Side-chain changes in a minibinder against the ribonuclease P protein

The target was the protein component of ribonuclease P from Maridesulfovibrio salexigens, part of the enzyme that trims the 5′ ends of precursor tRNAs. Its binding site spanned helices, strands and loops, and combined exposed aromatic side chains with many lysines and arginines.

Target sequence: MSRLSWKKEHKLLRKPEFDLCYEQGKKLFTKSFILFVLCHGSGPSGVRLGLTVSRKKGPAVVRNRIKRVLRSYFRINQEIFQVRADIIIVPKRALDGKTITYALAEKELLPMVGKINKLSCGGE

Starting sequence of the 65-residue minibinder: MTLEEIIREFIDAVREADDLLEALKFDYGPEESGEPWSPEFIAKMAVMMYGYALKDFREALEALQ

Predicted complex (target, then binder):
């Protein structure tokens, strides 16, 4: 699978899709993140990731690091999600964007995978 | 839950709402659209998030008895 193809297939890109996920998504919270999860149905590897990262997190290099870490987590772990869902992640103020690591993302997000997989989706 | 825990959970929920609202105010919008979040959308999200925090707080206080 090409990196460009994966990137588009698994990215939430359009404003109406963000709006819907914010308005109707289930809210989940970790120490560092707010998650909005809008489930569309069941099935593996069906998660699209959207990101809202405040300019107050720092310069572009810091914000891009946050985005890169989160995108890497979802890219590597697509197969453990058993739902087709849109997920928006919003870093909280407490997250230090200069020091975020894959390990921090894994520690906080792995428990959320279990919760997300248990959502009652409207798939028929 | 104790009263202290109920109050702390409310304060935490308010802080989470504040974090979302700041992120929306200072985000450039979804990467491909390039459109920032409107004040009307941000207000809608504020009503929703603070509303959830208040609802949970009232329910926890009622359950305290």
């Amino acid at each position: 699978m090409s990196r460009l193809s994966w990137k588009k297939e698994h990215k939430l890109l359009r404003k109406p899709e963000f709006d819907l996920c914010y308005e109707q998504g289930k809210k989940l919270f970790t120490k560092s993140f707010i998650l909005f999860v809008l489930c569309h149905g069941s099935g593996p590897s069906g998660v699209r990731l959207g990101l809202t990262v405040s300019r107050k997190k720092g310069p572009a290099v810091v914000r891009n690091r946050i985005k890169r870490v989160l995108r890497s987590y979802f890219r590597i772990n697509q197969e453990i999600f058993q739902v087709r869902a849109d997920i928006i992640i919003v870093p909280k103020r407490a997250l230090d964007g200069k020091t975020i690591t894959y390990a921090l993302a894994e520690k906080e997000l792995l428990p959320m995978v279990g919760k997300i997989n248990k959502l009652s989706c409207g798939g028929e | 839950m104790t009263l202290e825990e109920i109050i702390r959970e409310f304060i935490d929920a308010v802080r989470e709402a504040d974090d979302l609202l700041e992120a929306l105010k200072f985000d450039y919008g979804p990467e491909e659209s390039g459109e920032p979040w409107s004040p009307e959308f941000i207000a809608k999200m504020a009503v929703m998030m603070y509303g959830y925090a208040l609802k949970d707080f009232r329910e926890a206080l009622e359950a305290l008895q």

The binder's first helix lay against target F29, F36 and V90 and presented acidic side chains to target K92 and R93. A long loop then passed target R55, K15 and F18, and the second helix covered target Y22, E23 and K27. All structures and binding effects described here were computed, not measured. Each step was made on the best design so far and compared with it.

The first step was A23L, in the binder's first helix, where alanine only grazed target T52, S54 and V90. Predicted binding was greatly reduced. The variant could not be placed on the target with confidence, so its contacts were unknown. A small residue with little contact can look like an invitation to add bulk, but this one may have occupied a space too tight for leucine.

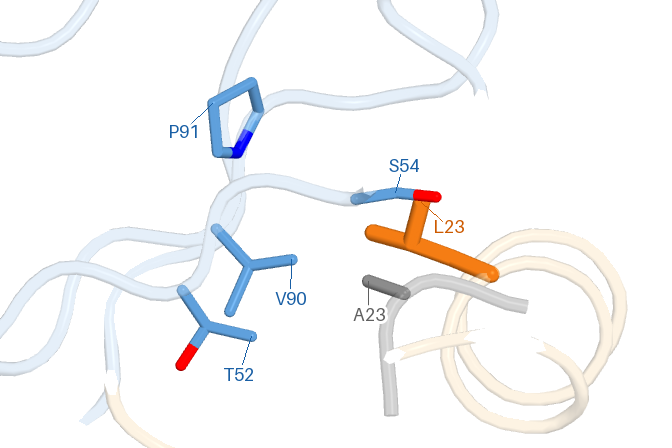
A23L beside target T52, S54, V90 and P91, with the old side chain in gray, the new one in orange and target residues in blue. Dashes in these pictures mark polar contacts in a single prediction; a bond that most other predictions lack is treated as absent in the text.

The change W37D replaced a tryptophan in the binder's loop that rested against target K15, F18 and Y22. The predicted effect was strongly negative, and no reliable bound arrangement emerged. Tryptophan offers a broad, flat surface to aromatic rings and to the hydrocarbon part of lysine, and a short, charged aspartate probably could not cover that patch.

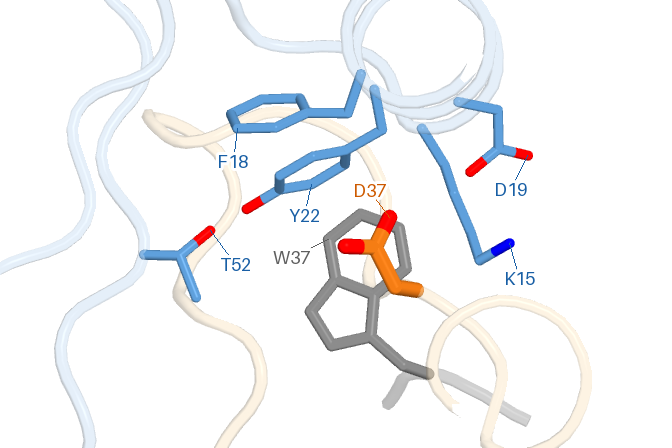
W37D laid onto the earlier design's pose, with target K15, F18 and Y22.

Next, A23D put a carboxylate in place of the binder alanine lying near target T52, S54 and V90. This variant was predicted to bind much more weakly, and its position on the target was uncertain. Aspartate is larger than alanine and costly to remove from water, so both crowding and charge burial may have counted against it.

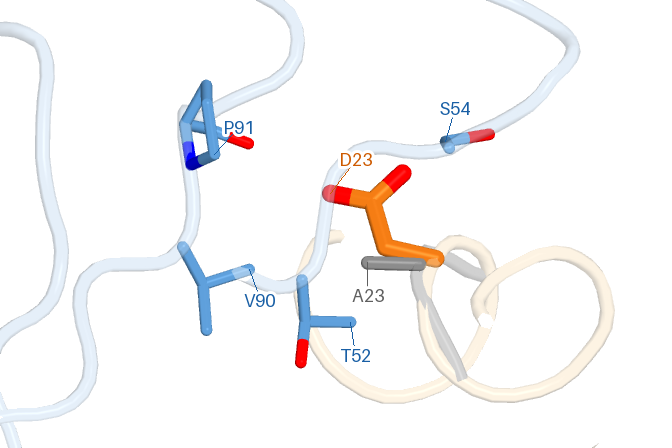
A23D superimposed on the earlier design's pose, near target T52, S54 and V90.

D18H and F26I were made together in the first helix. Binder D18 had only brushed target R93, whereas F26 lay against target R55 and K56 and hydrogen-bonded to R55 through its backbone. Predicted binding was sharply reduced, with no dependable model of the complex. Isoleucine branches close to the backbone and might have disturbed that hydrogen bonding, but the effects of the two changes could not be separated.

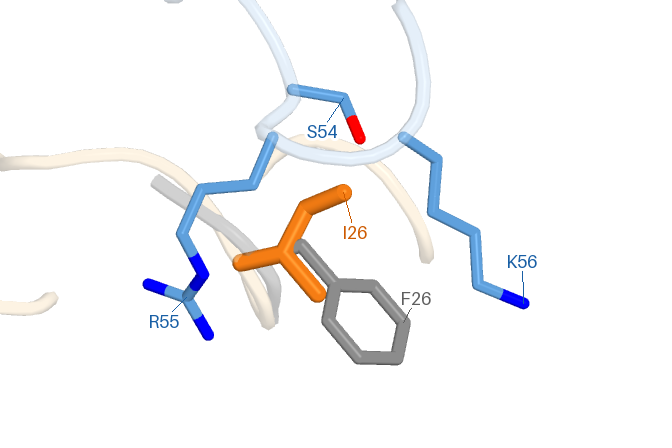
F26I laid onto the earlier design's pose, with target S54, R55 and K56.

E22P altered a first-helix glutamate that contacted target K56 and formed a salt bridge with target R93. The predicted effect was large and negative, and the binding geometry was left unresolved. Proline removes the charge and also lacks the backbone hydrogen that a helix uses for its own bonding, so distortion of the helix was a plausible cause.

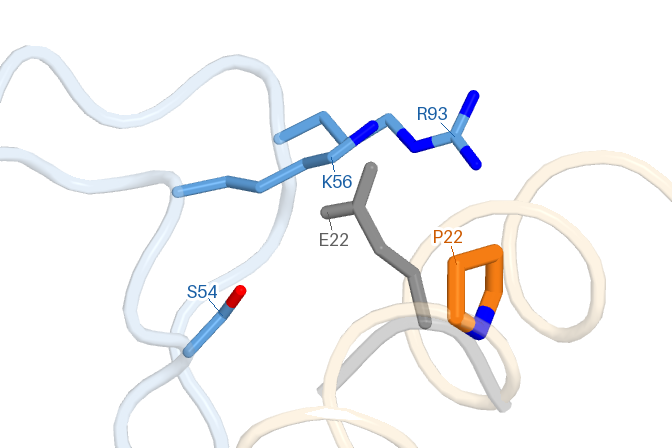
E22P superimposed on the earlier design's pose, near target S54, K56 and R93.

Still on the starting design, E16D shortened a first-helix side chain that leaned on target F29 and K92 and paired with the charge of K92. Predicted binding was improved, and this became the best design so far. Aspartate kept the F29 contact and the salt bridge but no longer packed along K92, while binder E22 lost its salt bridge to target R93. The contacts alone did not explain the gain, although a shorter side chain may give up less freedom of motion to make the same charge pair.

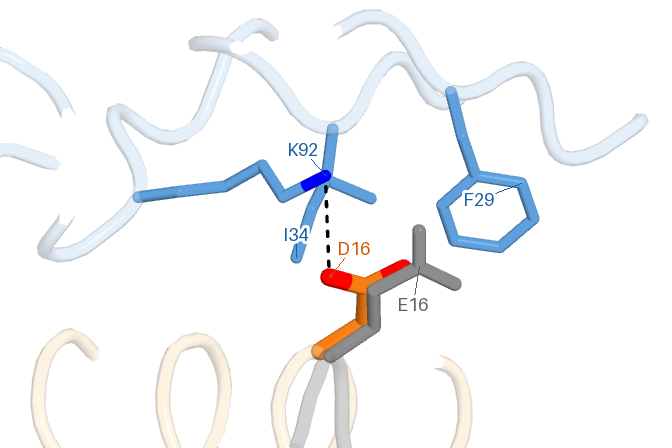
E16D with target F29, I34 and K92.

With D16 in place, the next step combined F26I and F41Y. Binder F26 adjoined target R55 and K56, and F41, in the second helix, sat against target D19, Y22 and E23. The variant was predicted to bind far more weakly and yielded no trustworthy placement. Both poorly performing pairs contained F26I, which cast suspicion on it, but the added tyrosine hydroxyl could also have been responsible here.

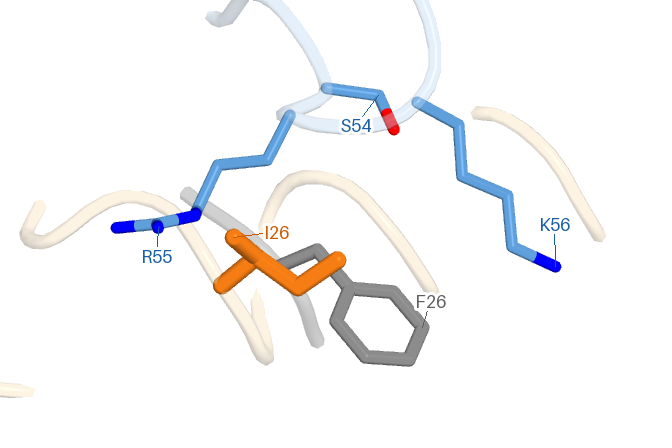
F26I with target S54, R55 and K56.

Another paired step introduced D27G in the loop and Y52D in the second helix. Binder D27 had rested on target T52, and binder Y52 on target K27. The predicted effect was positive, and both changes were carried forward. G27 lightly touched target V53, S54 and R55, D52 formed a salt bridge with target K27, and binder F26 stopped packing against target R55. The new charge pair may have helped, as may the wider range of backbone angles open to glycine, but neither change was tested alone.

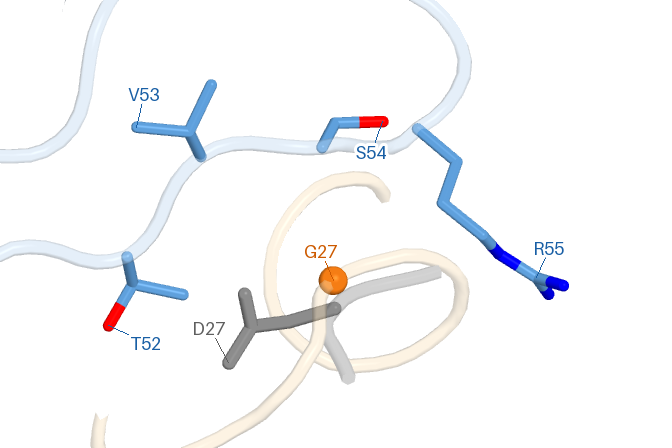
D27G with target T52, V53, S54 and R55.

D16E then restored the longer acid where binder D16 touched target F29 and paired with target K92. Predicted binding was greatly reduced, so D16 stayed. Glutamate kept both interactions and packed along K92 again, while binder E32 lost a salt bridge it had by then formed with target K11. Extra local contact was evidently no guarantee of a gain, and the preference for aspartate held in both directions.

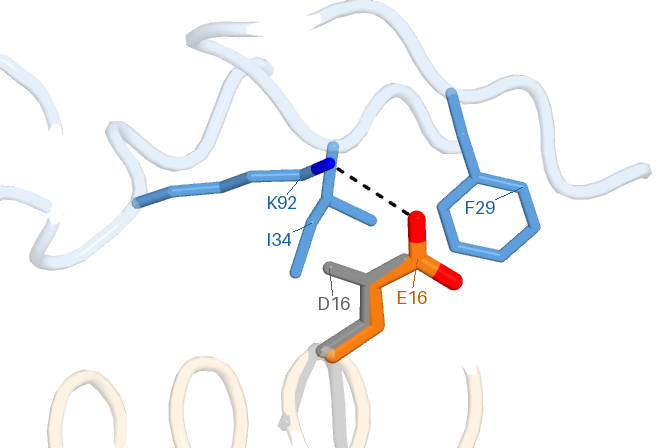
D16E with target F29, I34 and K92.

The change D19Q came one helical turn further along. Binder D19 nestled against target K92 and R93, making a hydrogen bond to the backbone of R93 and a salt bridge to its side chain. The predicted effect was strongly negative. Glutamine preserved the packing and the hydrogen bond but, being neutral, lost the salt bridge, which was the likely cost. Among other shifts, binder E22 left target K56 and paired with R93, apparently without making up the difference.

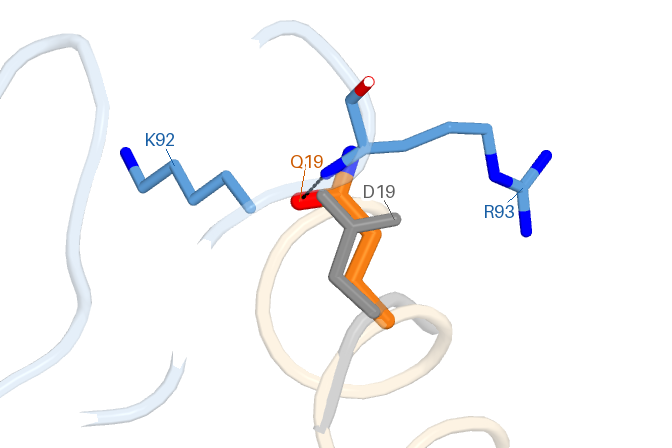
D19Q with target K92 and R93.

A23D was tried again on the updated design, in which binder A23 still made only glancing contact with target T52, S54 and V90. The variant was predicted to bind much more weakly. This time contacts could be read: aspartate pressed against S54 and V90 and hydrogen-bonded to the S54 backbone. Further polar contacts appeared elsewhere, although binder E32 lost its pairing with target K11. Taken with A23L, the result suggested that fitting a larger side chain here cost more than new contacts could repay.

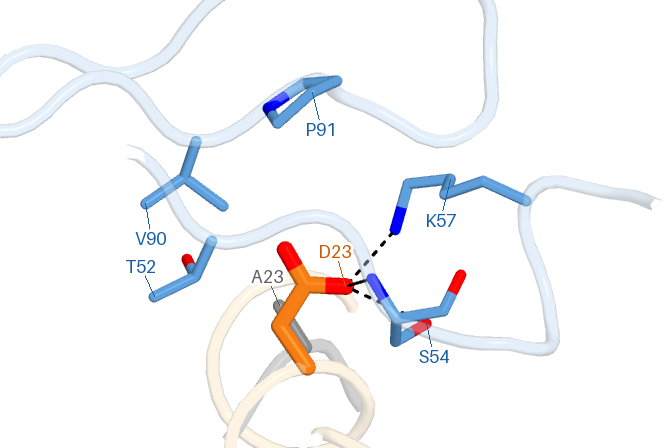
A23D with target T52, S54, K57 and V90.

In the binder's loop, E32L replaced the glutamate that lay against target K11 and formed a salt bridge with it. Predicted binding was reduced by a wide margin. Leucine merely skimmed target L13, so the change seemed to trade a useful charge in a basic region for a hydrophobic group with little to cover.

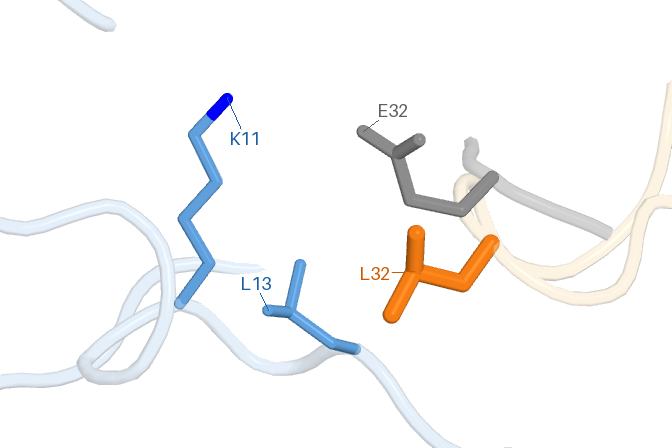
E32L with target K11 and L13.

Y28G removed a loop tyrosine whose side chain lay on target R55. This variant was predicted to bind more tightly and became the best design so far. Glycine hardly reached R55, but binder E22 gained packing and a hydrogen bond with target S54. Binder L20 lost contact with target V90, and binder E32 lost its salt bridge to target K11, so that particular pairing appeared dispensable. A second glycine beside G27 may have let the loop and the adjoining helix settle more comfortably.

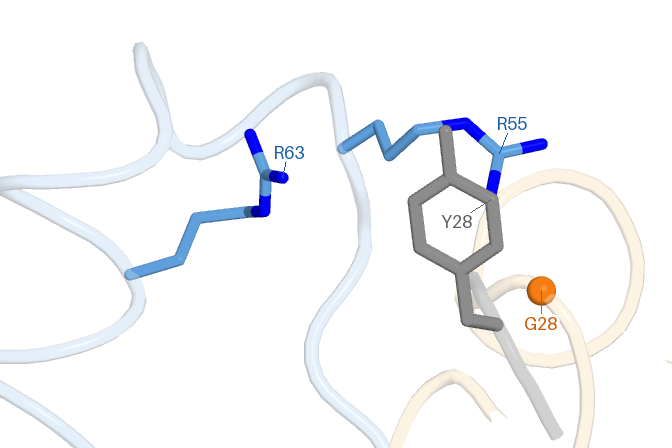
Y28G with target R55 and R63.

On that design, D16G and A17I changed neighbors in the first helix. Binder D16 engaged target F29 and K92, while A17 had no consistent target contact. Together they had a strongly negative predicted effect. G16 only grazed target I34, I17 also found no steady partner, and binder E22 came away from target S54, although binder M49 gained contact with target F36. Losing the aspartate's interactions was a likely cause, but A17I could have contributed.

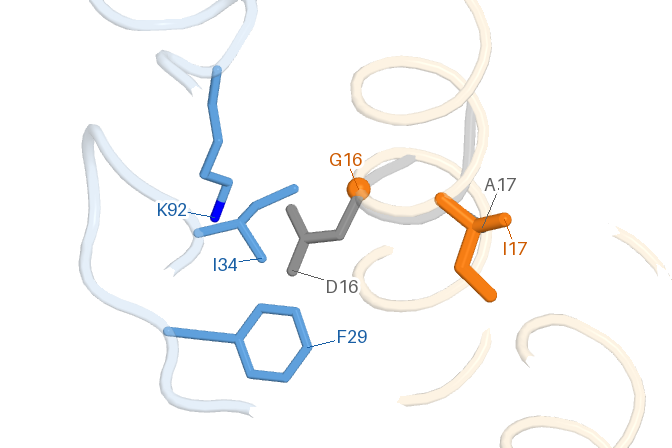
D16G and A17I with target F29, I34 and K92.

D16L exchanged the same aspartate, with its target F29 contact and K92 salt bridge, for an uncharged side chain of similar shape. Predicted binding was much reduced. Leucine packed against target F29, I34 and K92 but could not pair with the lysine's charge, and binder E22 again lost its hold on target S54. Added hydrophobic contact appeared to be a poor substitute for a short acid.

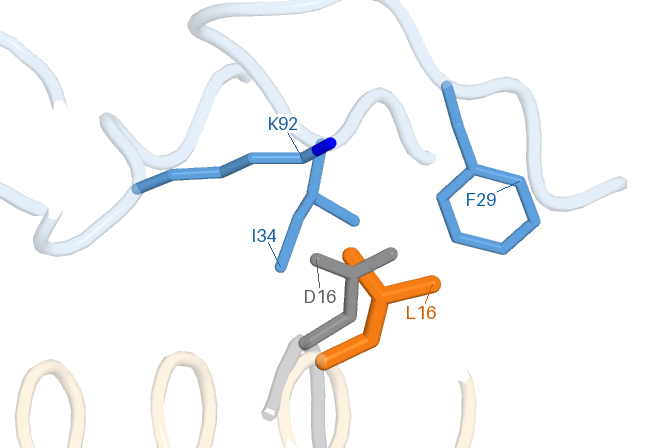
D16L with target F29, I34 and K92.

D19E lengthened the binder aspartate that touched target K92 and held both the backbone and the side chain of target R93. The variant was predicted to bind far more weakly. Glutamate retained the packing and the hydrogen bond, yet lost the salt bridge despite keeping its charge. Binder E22 also parted from target S54, and binder W37 from target K15. Since glutamine and glutamate are both a carbon longer than aspartate, this position probably needed the charge at a particular reach.

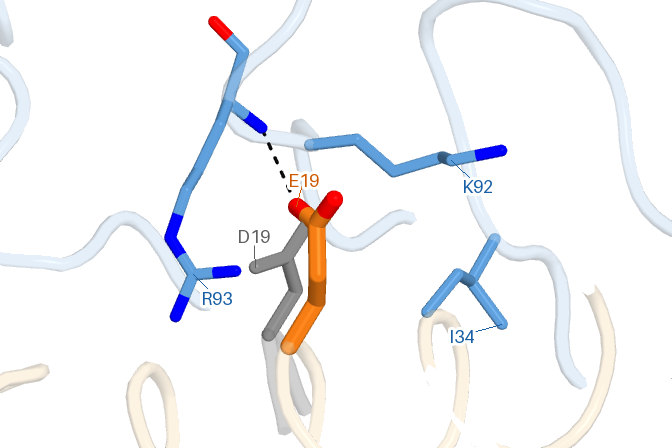
D19E with target I34, K92 and R93.

The best design overall carried E16D, D27G, Y28G and Y52D. It was predicted to bind much more tightly than the starting design, and its interface was modelled with confidence.

Final sequence: MTLEEIIREFIDAVRDADDLLEALKFGGGPEESGEPWSPEFIAKMAVMMYGDALKDFREALEALQ

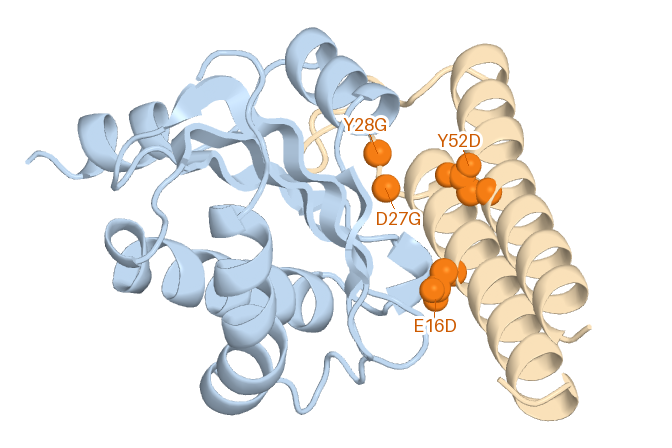
The whole final complex, with the target in pale blue, the binder in pale orange and side chains that differ from the start as orange spheres.

Overall, the predictions favored a binder that met this target's basic residues with well-placed acids. Aspartate was preferred at binder position 16, facing target K92, and at position 19, facing target R93, and even glutamate was a poor replacement at either. In the final loop, binder E31 paired with target R71 and hydrogen-bonded to the backbone of target L51, while binder E32, much preferred to leucine, paired with target R63 and K67. Binder D52 met target K27, though its benefit was seen only together with G27.

The target's aromatic surface was covered by large nonpolar side chains: binder W37 lay on target F18 and Y22, with binder L20, L24, F41 and M45 gathered around Y22. Of these, only W37 was tested alone. Near target residues 52 to 55, the predictions favored small binder residues, namely alanine at 23, glycine at 28 and possibly glycine at 27, with F26 keeping its backbone hydrogen bond to target R55. They argued against bulk or charge at binder position 23, proline at 22, a small acid at 37, leucine in place of the acids at 16 and 32 and, less certainly, isoleucine at 26.